Mutating a minibinder against a CHRD domain-containing protein

The target was a CHRD domain-containing protein from Pseudomonadota.

Target sequence: MGNGMWQYQQNGQPPLRGEGCSALYTNLKGALVLSGPDGDYKGALMTFWGPDVPSPPSVSTIKVTLDQADGQPQTVSAFNYASPNGKVGAISLAVPTIQALLDNMTDQQSFDIAIEGKSVIHLEWQNGLAARDRLNHCVSGQSGP

Starting binder sequence: LKFVDPGSEKAKKKFLKRLKTILEQAAYHFKKLKDQGDKFSEEEREYIKFMYDDFKDPDKYFQ

The predicted pose of the binder on its target:
């Protein structure tokens, strides 16, 4: 995986409830999953997974500082929760539409999420336009039968 | 990039309906990486196993 890698969920057999489109970016430090629309939910989700992200006993809403290196840091309300076995924490950011997510993807992009001034996960991707195109192809139904 | 404010109880309920899918997607991806083990170094396989073991059986989260 080197500096990090993309992996895509695409096939004619969705293993998930009403959800067929996602993309993983991962390196040795953490992971980001981009999830397309699901059932009645029209938006997209960006979910960051890492061992330094807090693992609360139940899903909570917290404020995080998101720094994307190409703009001003922003304060975002996010869902914070734990993995099924509790060894990594999660931050999910809700995006209004999948198109808003796709339109803002660049080929190289960084994400730093801080809670109370302390960085809990930092990821930098490459090949983001290829990932955008693969995810867009899945959500538009152009991946074929 | 603008984000949805999850501060309402309605927004939290919508997220919770989606949470199982989110966990299943992570498990799917790390299982797929685990199944490709020969492509990865020993350090990379250890990371993948650590993540996969933490995500397997996502139904357990809802028990």
């Amino acid at each position: 995986m080197g500096n990090g890698m993309w992996q895509y969920q695409q096939n004619g057999q969705p293993p998930l409830r009403g959800e067929g489109c996602s993309a993983l970016y991962t390196n040795l430090k953490g992971a980001l999953v981009l999830s397309g629309p699901d059932g009645d939910y029209k938006g997209a989700l960006m979910t960051f997974w890492g061992p330094d992200v807090p693992s609360p006993p139940s899903v909570s809403t917290i404020k995080v500082t998101l720094d994307q290196a190409d703009g001003q840091p922003q304060t975002v309300s996010a869902f914070n929760y734990a993995s099924p076995n509790g060894k990594v924490g999660a931050i999910s950011l809700a995006v209004p539409t999948i198109q808003a997510l796709l339109d803002n993807m660049t080929d190289q992009q960084s994400f730093d999420i801080a809670i109370e001034g302390k960085s809990v996960i930092h990821l930098e991707w490459q090949n983001g336009l290829a990932a955008r195109d693969r995810l867009n192809h899945c959500v538009s139904g152009q991946s074929g039968p | 990039l603008k984000f949805v404010d999850p501060g309402s109880e309605k927004a939290k309920k919508k997220f919770l309906k989606r949470l199982k899918t989110i966990l299943e997607q992570a498990a799917y991806h790390f299982k797929k990486l685990k199944d490709q083990g020969d492509k990865f170094s020993e350090e990379e396989r250890e990371y993948i196993k650590f993540m996969y073991d933490d995500f397997k059986d996502p139904d357990k989260y809802f028990q």

Every structure and binding outcome described here was computed, and none was measured.

1. The binder mutations His29Ser and Phe55Tyr were predicted to weaken binding. His29, in the first helix, had hydrogen-bonded to target Gln7 and Ser22 and lain against several neighboring strand residues, whereas the short serine reached only target Leu24. Tyr55 kept the phenylalanine's contacts, so the vacated space at 29 was the likelier cause.

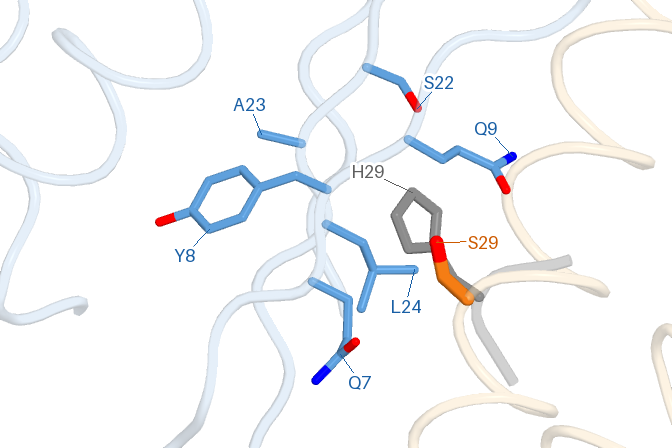
His29Ser beside target Gln7, Ser22 and Leu24, with the old side chain gray, the new one orange and target residues blue. Throughout, dashed lines are the polar contacts of just the one model drawn; the text follows the consensus of the predictions, so the two can differ.

2. Lys14Ile, His29Leu, Leu33Gln and Phe55Trp together were expected to reduce affinity. Leu29 covered the histidine's patch without its hydrogen bonds, and Trp55, in the second helix, lost target Val88. New contacts, from Ile14 to target Tyr41 and from Gln33 to target Thr26, apparently did not compensate.

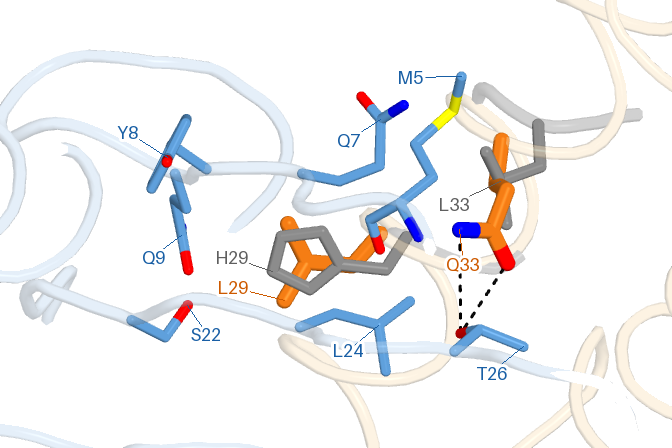
His29Leu and Leu33Gln near target Met5, Gln7, Leu24 and Thr26.

3. With Phe3Tyr, Pro6Ala, His29Phe and Tyr61Phe, predicted binding was improved, and this mutant became the working design. Phe29 gave up hydrogen bonds but spread its ring across target Gln7 to Gln9 and Ser22 to Leu24. In the binder's N-terminal loop, Tyr3 hydrogen-bonded to target Gln68, and the Ala6 backbone to target Thr61. Phe61 shifted onto target Val59, Tyr81 and Ala82. No single mutation could be credited.

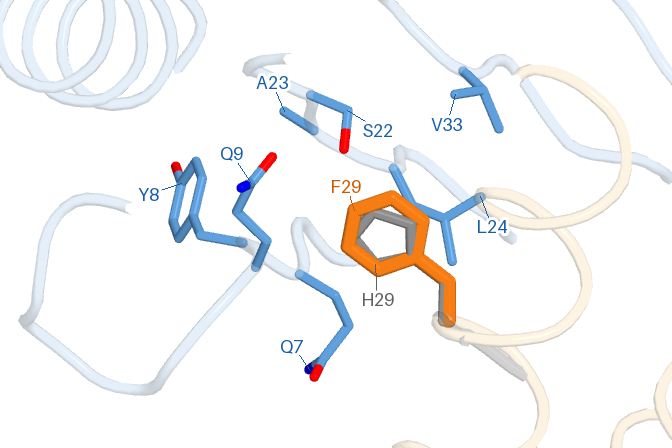
His29Phe among target Gln7, Tyr8, Ser22 and Leu24.

4. A mutant carrying Tyr3Trp, Val4Ile, Leu19Phe and Phe29Glu was predicted to weaken binding greatly. Trp3 and Phe19 added contacts with target Met46 and Val59, respectively, while Ile4 behaved like valine. Glu29 hydrogen-bonded to target Gln7 but otherwise retained only Leu24 there, suggesting that a charged group replaced the ring poorly.

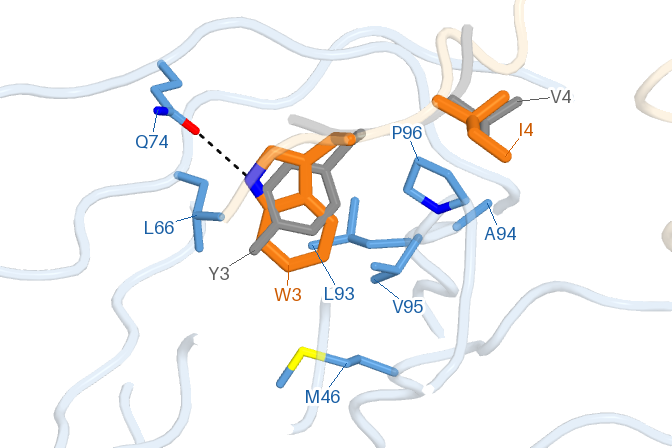
Tyr3Trp and Val4Ile near target Met46, Leu66, Ala94 and Val95.

5. Lys2Glu, Ala26Thr, Asp38Glu and Lys39Leu were expected to enhance affinity and were carried forward. Ala26 had rested on target Trp49; threonine, with a methyl and a hydroxyl, also reached target Val33 and hydrogen-bonded to Trp49. The other positions had little or no target contact, making Thr26 the plausible, though untested, source of the gain.

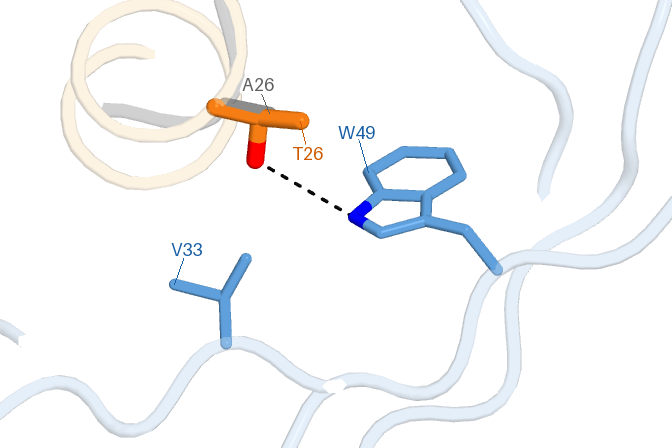
Ala26Thr beside target Val33 and Trp49.

6. Ala6Gly with Gly37Ser left predicted binding essentially unchanged, so the working design stood. Gly6 lost alanine's packing against target Ser77, Ala78 and Phe79 but formed a backbone hydrogen bond with Ser77, perhaps an even trade. Position 37 stayed off the target.

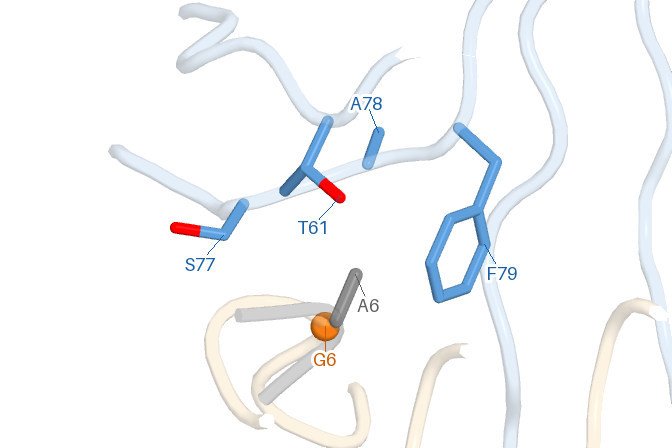
Ala6Gly near target Thr61, Ser77, Ala78 and Phe79.

7. Predicted binding was reduced by Ala6Gln, Glu24Leu, Phe29Leu and Tyr47Ser. Tyr47, in the second helix, had lain against target Met1, Asn27 and Leu28 while hydrogen-bonding to Thr26 and the adjacent loop's backbone. Serine hardly reached that loop, probably a costly loss. Leu29 also covered less than phenylalanine, Gln6 lost the bond to target Thr61, and Leu24 only grazed the target.

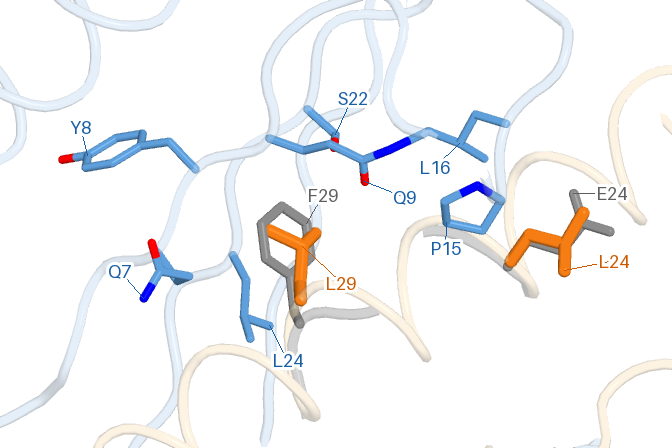
Phe29Leu and Glu24Leu near target Gln7, Pro15, Leu16 and Ser22.

8. Tyr3Phe, Phe29His, Glu38Asp and Phe61Tyr, all returns to starting residues, were predicted to weaken binding. Phe3 kept its hydrophobic neighbors, and Asp38 made no lasting contact. His29 regained a hydrogen bond to target Ser22, but binder Lys32 lost its bonds to target Gln7 and Tyr8. Tyr61 withdrew from target Val59, Tyr81 and Ala82, which may also have contributed.

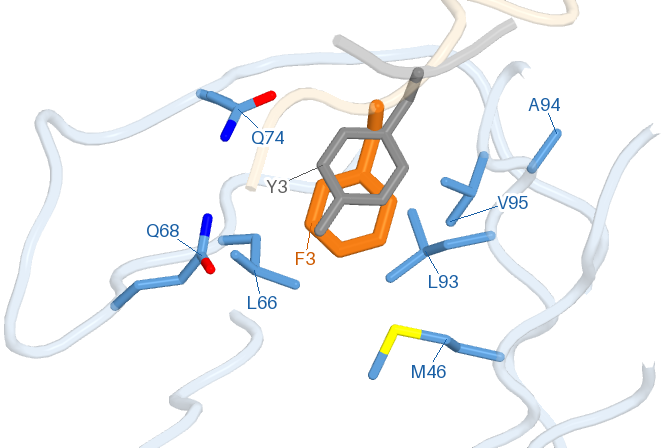
Tyr3Phe among target Met46, Leu66, Leu93 and Val95.

9. The combination of Gln36Asn, Glu44Trp, Ile48Leu and Met51Val was expected to reduce affinity. Trp44 found a broader surface but lost glutamate's hydrogen bond to the target Met1 backbone. Leu48 left target Met1, the shorter Val51 no longer reached target Val88, and Asn36 was out of contact. The second helix thus seemed to fit less closely.

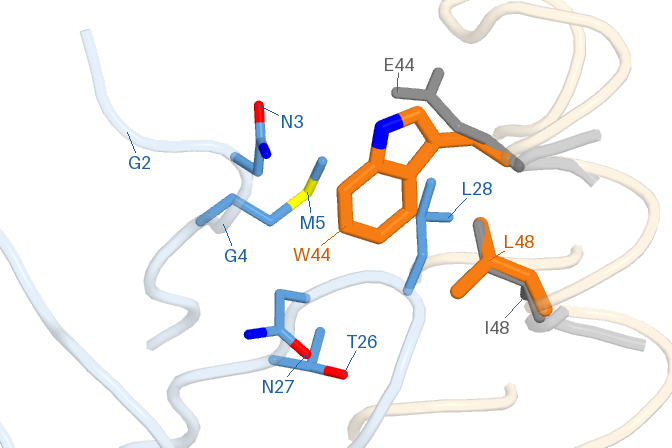
Glu44Trp and Ile48Leu near target Gly4, Met5, Thr26 and Leu28.

10. Predicted binding fell sharply with Ala6Val, Leu19Ala, Thr26Val and Tyr28Phe. Ala19 was too short to reach target Tyr81, and Phe28 lost target Leu16. Val26, shaped like threonine but lacking its hydroxyl, lost both the hydrogen bond to target Trp49 and the contact with Val33. Val6 kept alanine's packing but not its bond to target Thr61. These losses probably added up.

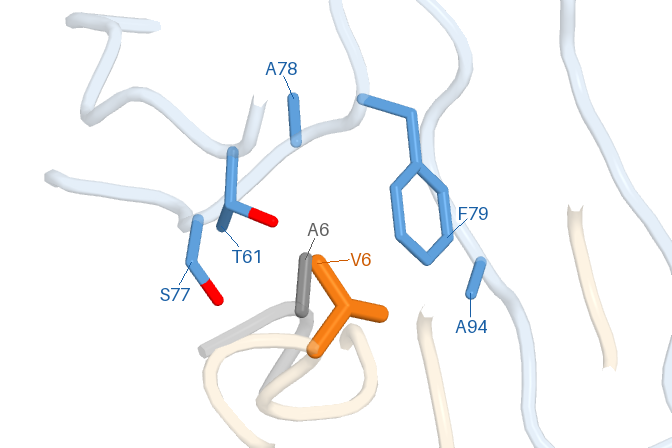
Ala6Val near target Thr61, Ser77, Phe79 and Ala94.

11. Val4Ser and Ala6Gly made no appreciable difference to predicted binding and were not kept. Ser4 lost contact with target Val95 and Pro96 yet preserved the backbone hydrogen bond to Ala94, while Gly6 again paired with target Ser77. This stretch of the binder appeared to rely largely on its backbone.

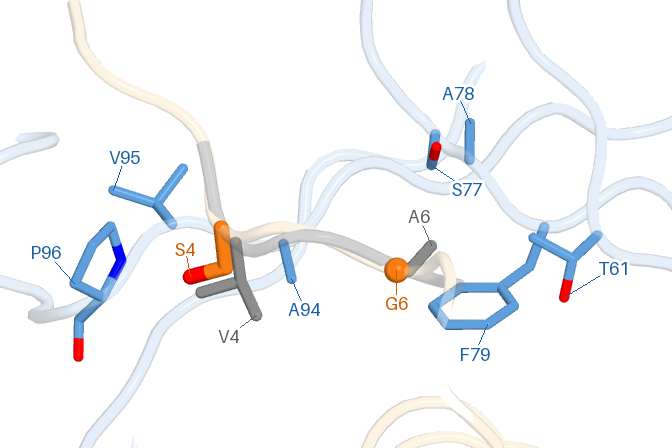
Val4Ser and Ala6Gly along target Ser77, Ala94, Val95 and Pro96.

12. Leu1Phe, Ala11Met, Glu24Phe and Phe30Tyr were expected to reduce affinity substantially. Phe1 moved from target Val95 and Ala100 toward Met46, Leu101 and Met105. Met11 gained target Tyr41, Tyr30 hydrogen-bonded to target Thr26, and Phe24 remained peripheral. Binder Lys32 lost its hydrogen bonds, but the contacts did not clearly explain so large a drop.

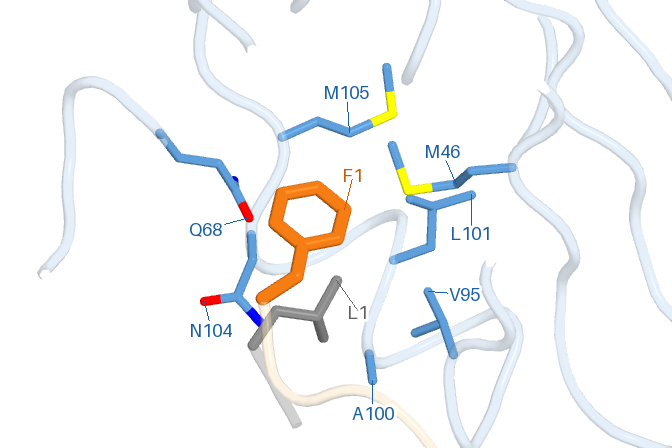
Leu1Phe near target Met46, Val95, Ala100 and Asn104.

13. Ser8Asp and Lys20Arg were predicted to strengthen binding, and the mutant became the working design. Position 8 had no stable target contact before or after, and Arg20 merely brushed the like-charged target Arg17. The contacts offered no explanation for the gain.

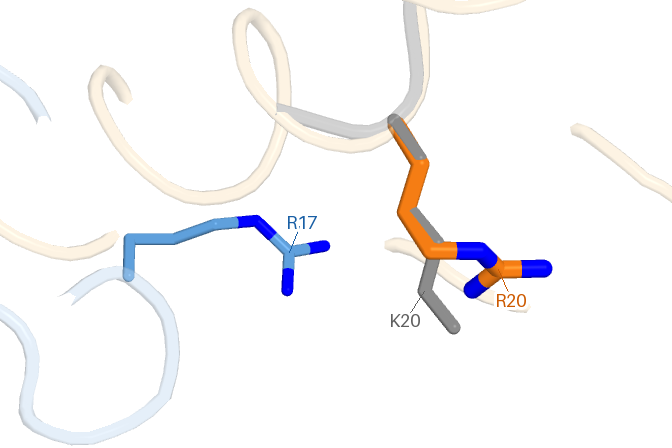
Lys20Arg near target Arg17.

14. With Ala6Leu, Phe15Trp, Phe30Val and Lys60Asn, predicted binding was greatly reduced. Phe15 had nestled among target Leu45, Val59, Phe79, Tyr81 and Ser92. The larger tryptophan shifted away from Val59, Tyr81 and Ser92, suggesting a poor fit. Val30 lost target Leu24 and Ala31, and Leu6 lost the backbone bonds to target Thr61 and Ser77. Asn60 preserved the hydrogen bond to target Asn85.

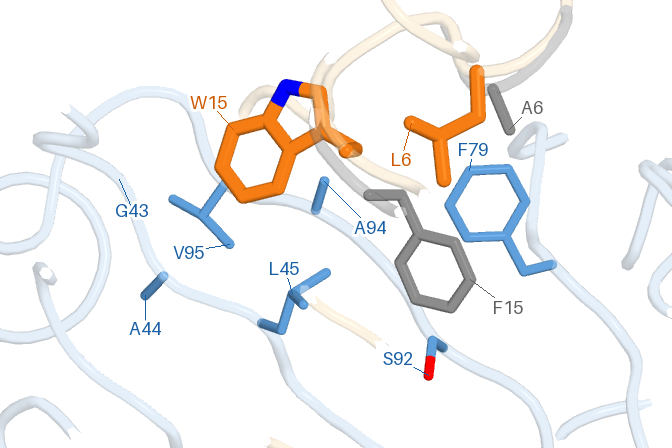
Phe15Trp and Ala6Leu near target Leu45, Phe79, Ser92 and Ala94.

15. Reverting just Tyr3Phe and Phe29His was expected to reduce affinity. Phe3 made the same contacts as tyrosine, and His29 recovered hydrogen bonds to target Gln7 and Ser22. Extra hydrogen bonds therefore did not guarantee a better prediction. Burying a nonpolar ring at 29 may have been worth more, although position 3 could not be ruled out.

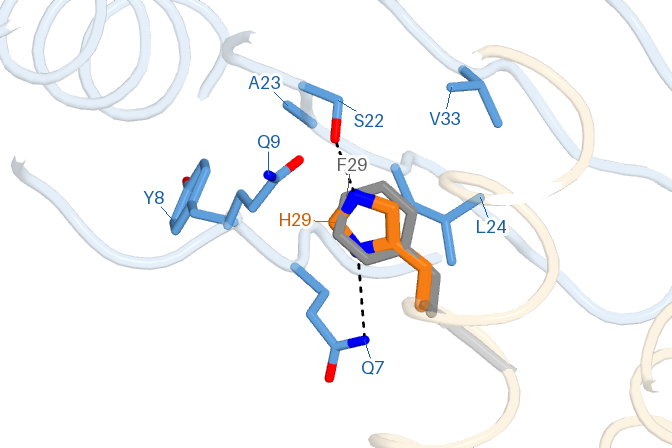
Phe29His among target Gln7, Tyr8, Ser22 and Leu24.

16. Predicted binding was about the same after Ala6Gly, Lys14Asn, Leu16Glu and Tyr28Trp, which were not adopted. Gly6 retained a backbone bond to target Ser77, and Glu16 lost leucine's contact with target Val59. Asn14 and Trp28 settled against target Tyr41 and Gln9, respectively. These changes were either minor or offset one another.

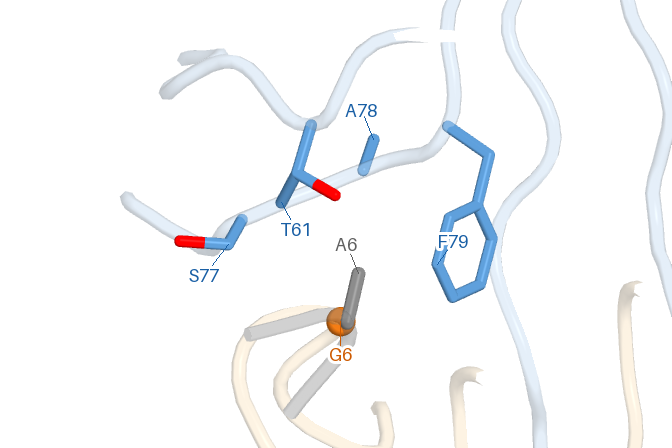
Ala6Gly beside target Thr61, Ser77, Ala78 and Phe79.

17. Phe29Leu and Tyr47Asp were predicted to weaken binding. Leu29 kept most of the ring's contacts but lost target Ser22. Asp47 formed a salt bridge with target Lys29 while giving up tyrosine's hydrogen bonds and its packing on target Met1 and Asn27. Like serine, it was probably too short to replace the tyrosine.

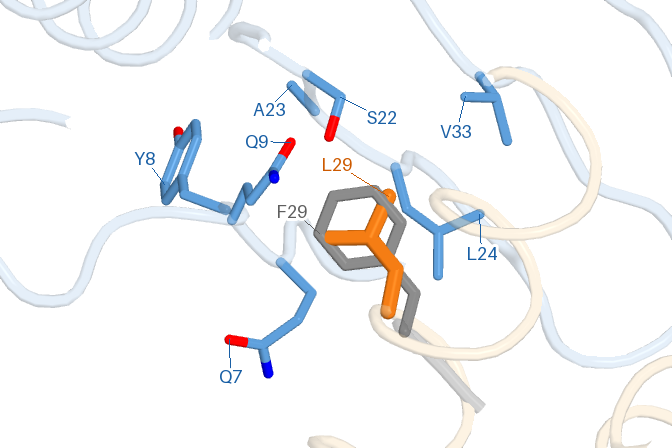
Phe29Leu among target Gln7, Tyr8, Ser22 and Leu24.

The best design overall was mutant 13, which also carried the mutations of mutants 3 and 5. Its predicted binding was greatly improved over the start, with a confidently modelled interface.

Final binder sequence: LEYVDAGDEKAKKKFLKRLRTILEQTAYFFKKLKDQGELFSEEEREYIKFMYDDFKDPDKFFQ

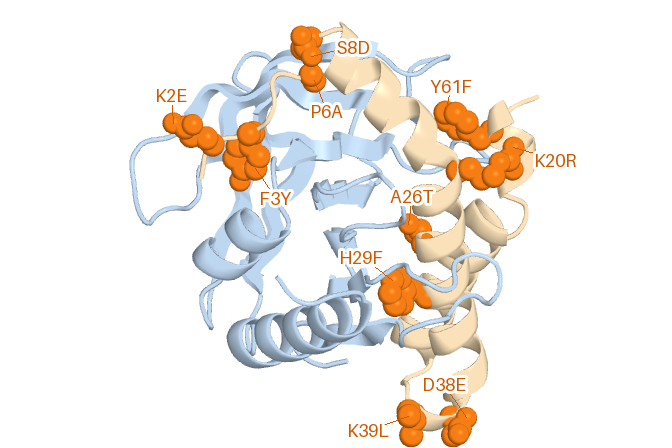
The final complex, with the target pale blue, the binder pale orange and side chains that differ from the start as orange spheres.

The predictions favored a binder that covered the target's strands with well-fitted nonpolar side chains, although grouped mutations left individual preferences inferred. In the first helix, they favored Phe15 against target Leu45, Phe79 and Tyr81, Thr26 bonded to target Trp49, and phenylalanines at 29 and 30 around target Leu24. In the N-terminal loop, they favored Leu1 and Tyr3 by target Val95, backbone pairing from position 4 to target Ala94, and alanine or glycine at 6.

Further along the binder, the preferred designs kept Tyr47 for both packing and hydrogen bonding near target Thr26, Met51 and Phe55 against target Val88, and Phe61 by target Tyr81. Binder Asp54 bonded extensively to the target loop from Ser83 to Val88 but was never varied.

The predictions argued against bulky residues at binder position 6, tryptophan at 15, smaller or more polar residues at 29, and short side chains at 19, 30, 47 and 51. They also gave no reason to add bulk or hydrogen bonds at the expense of an existing close fit.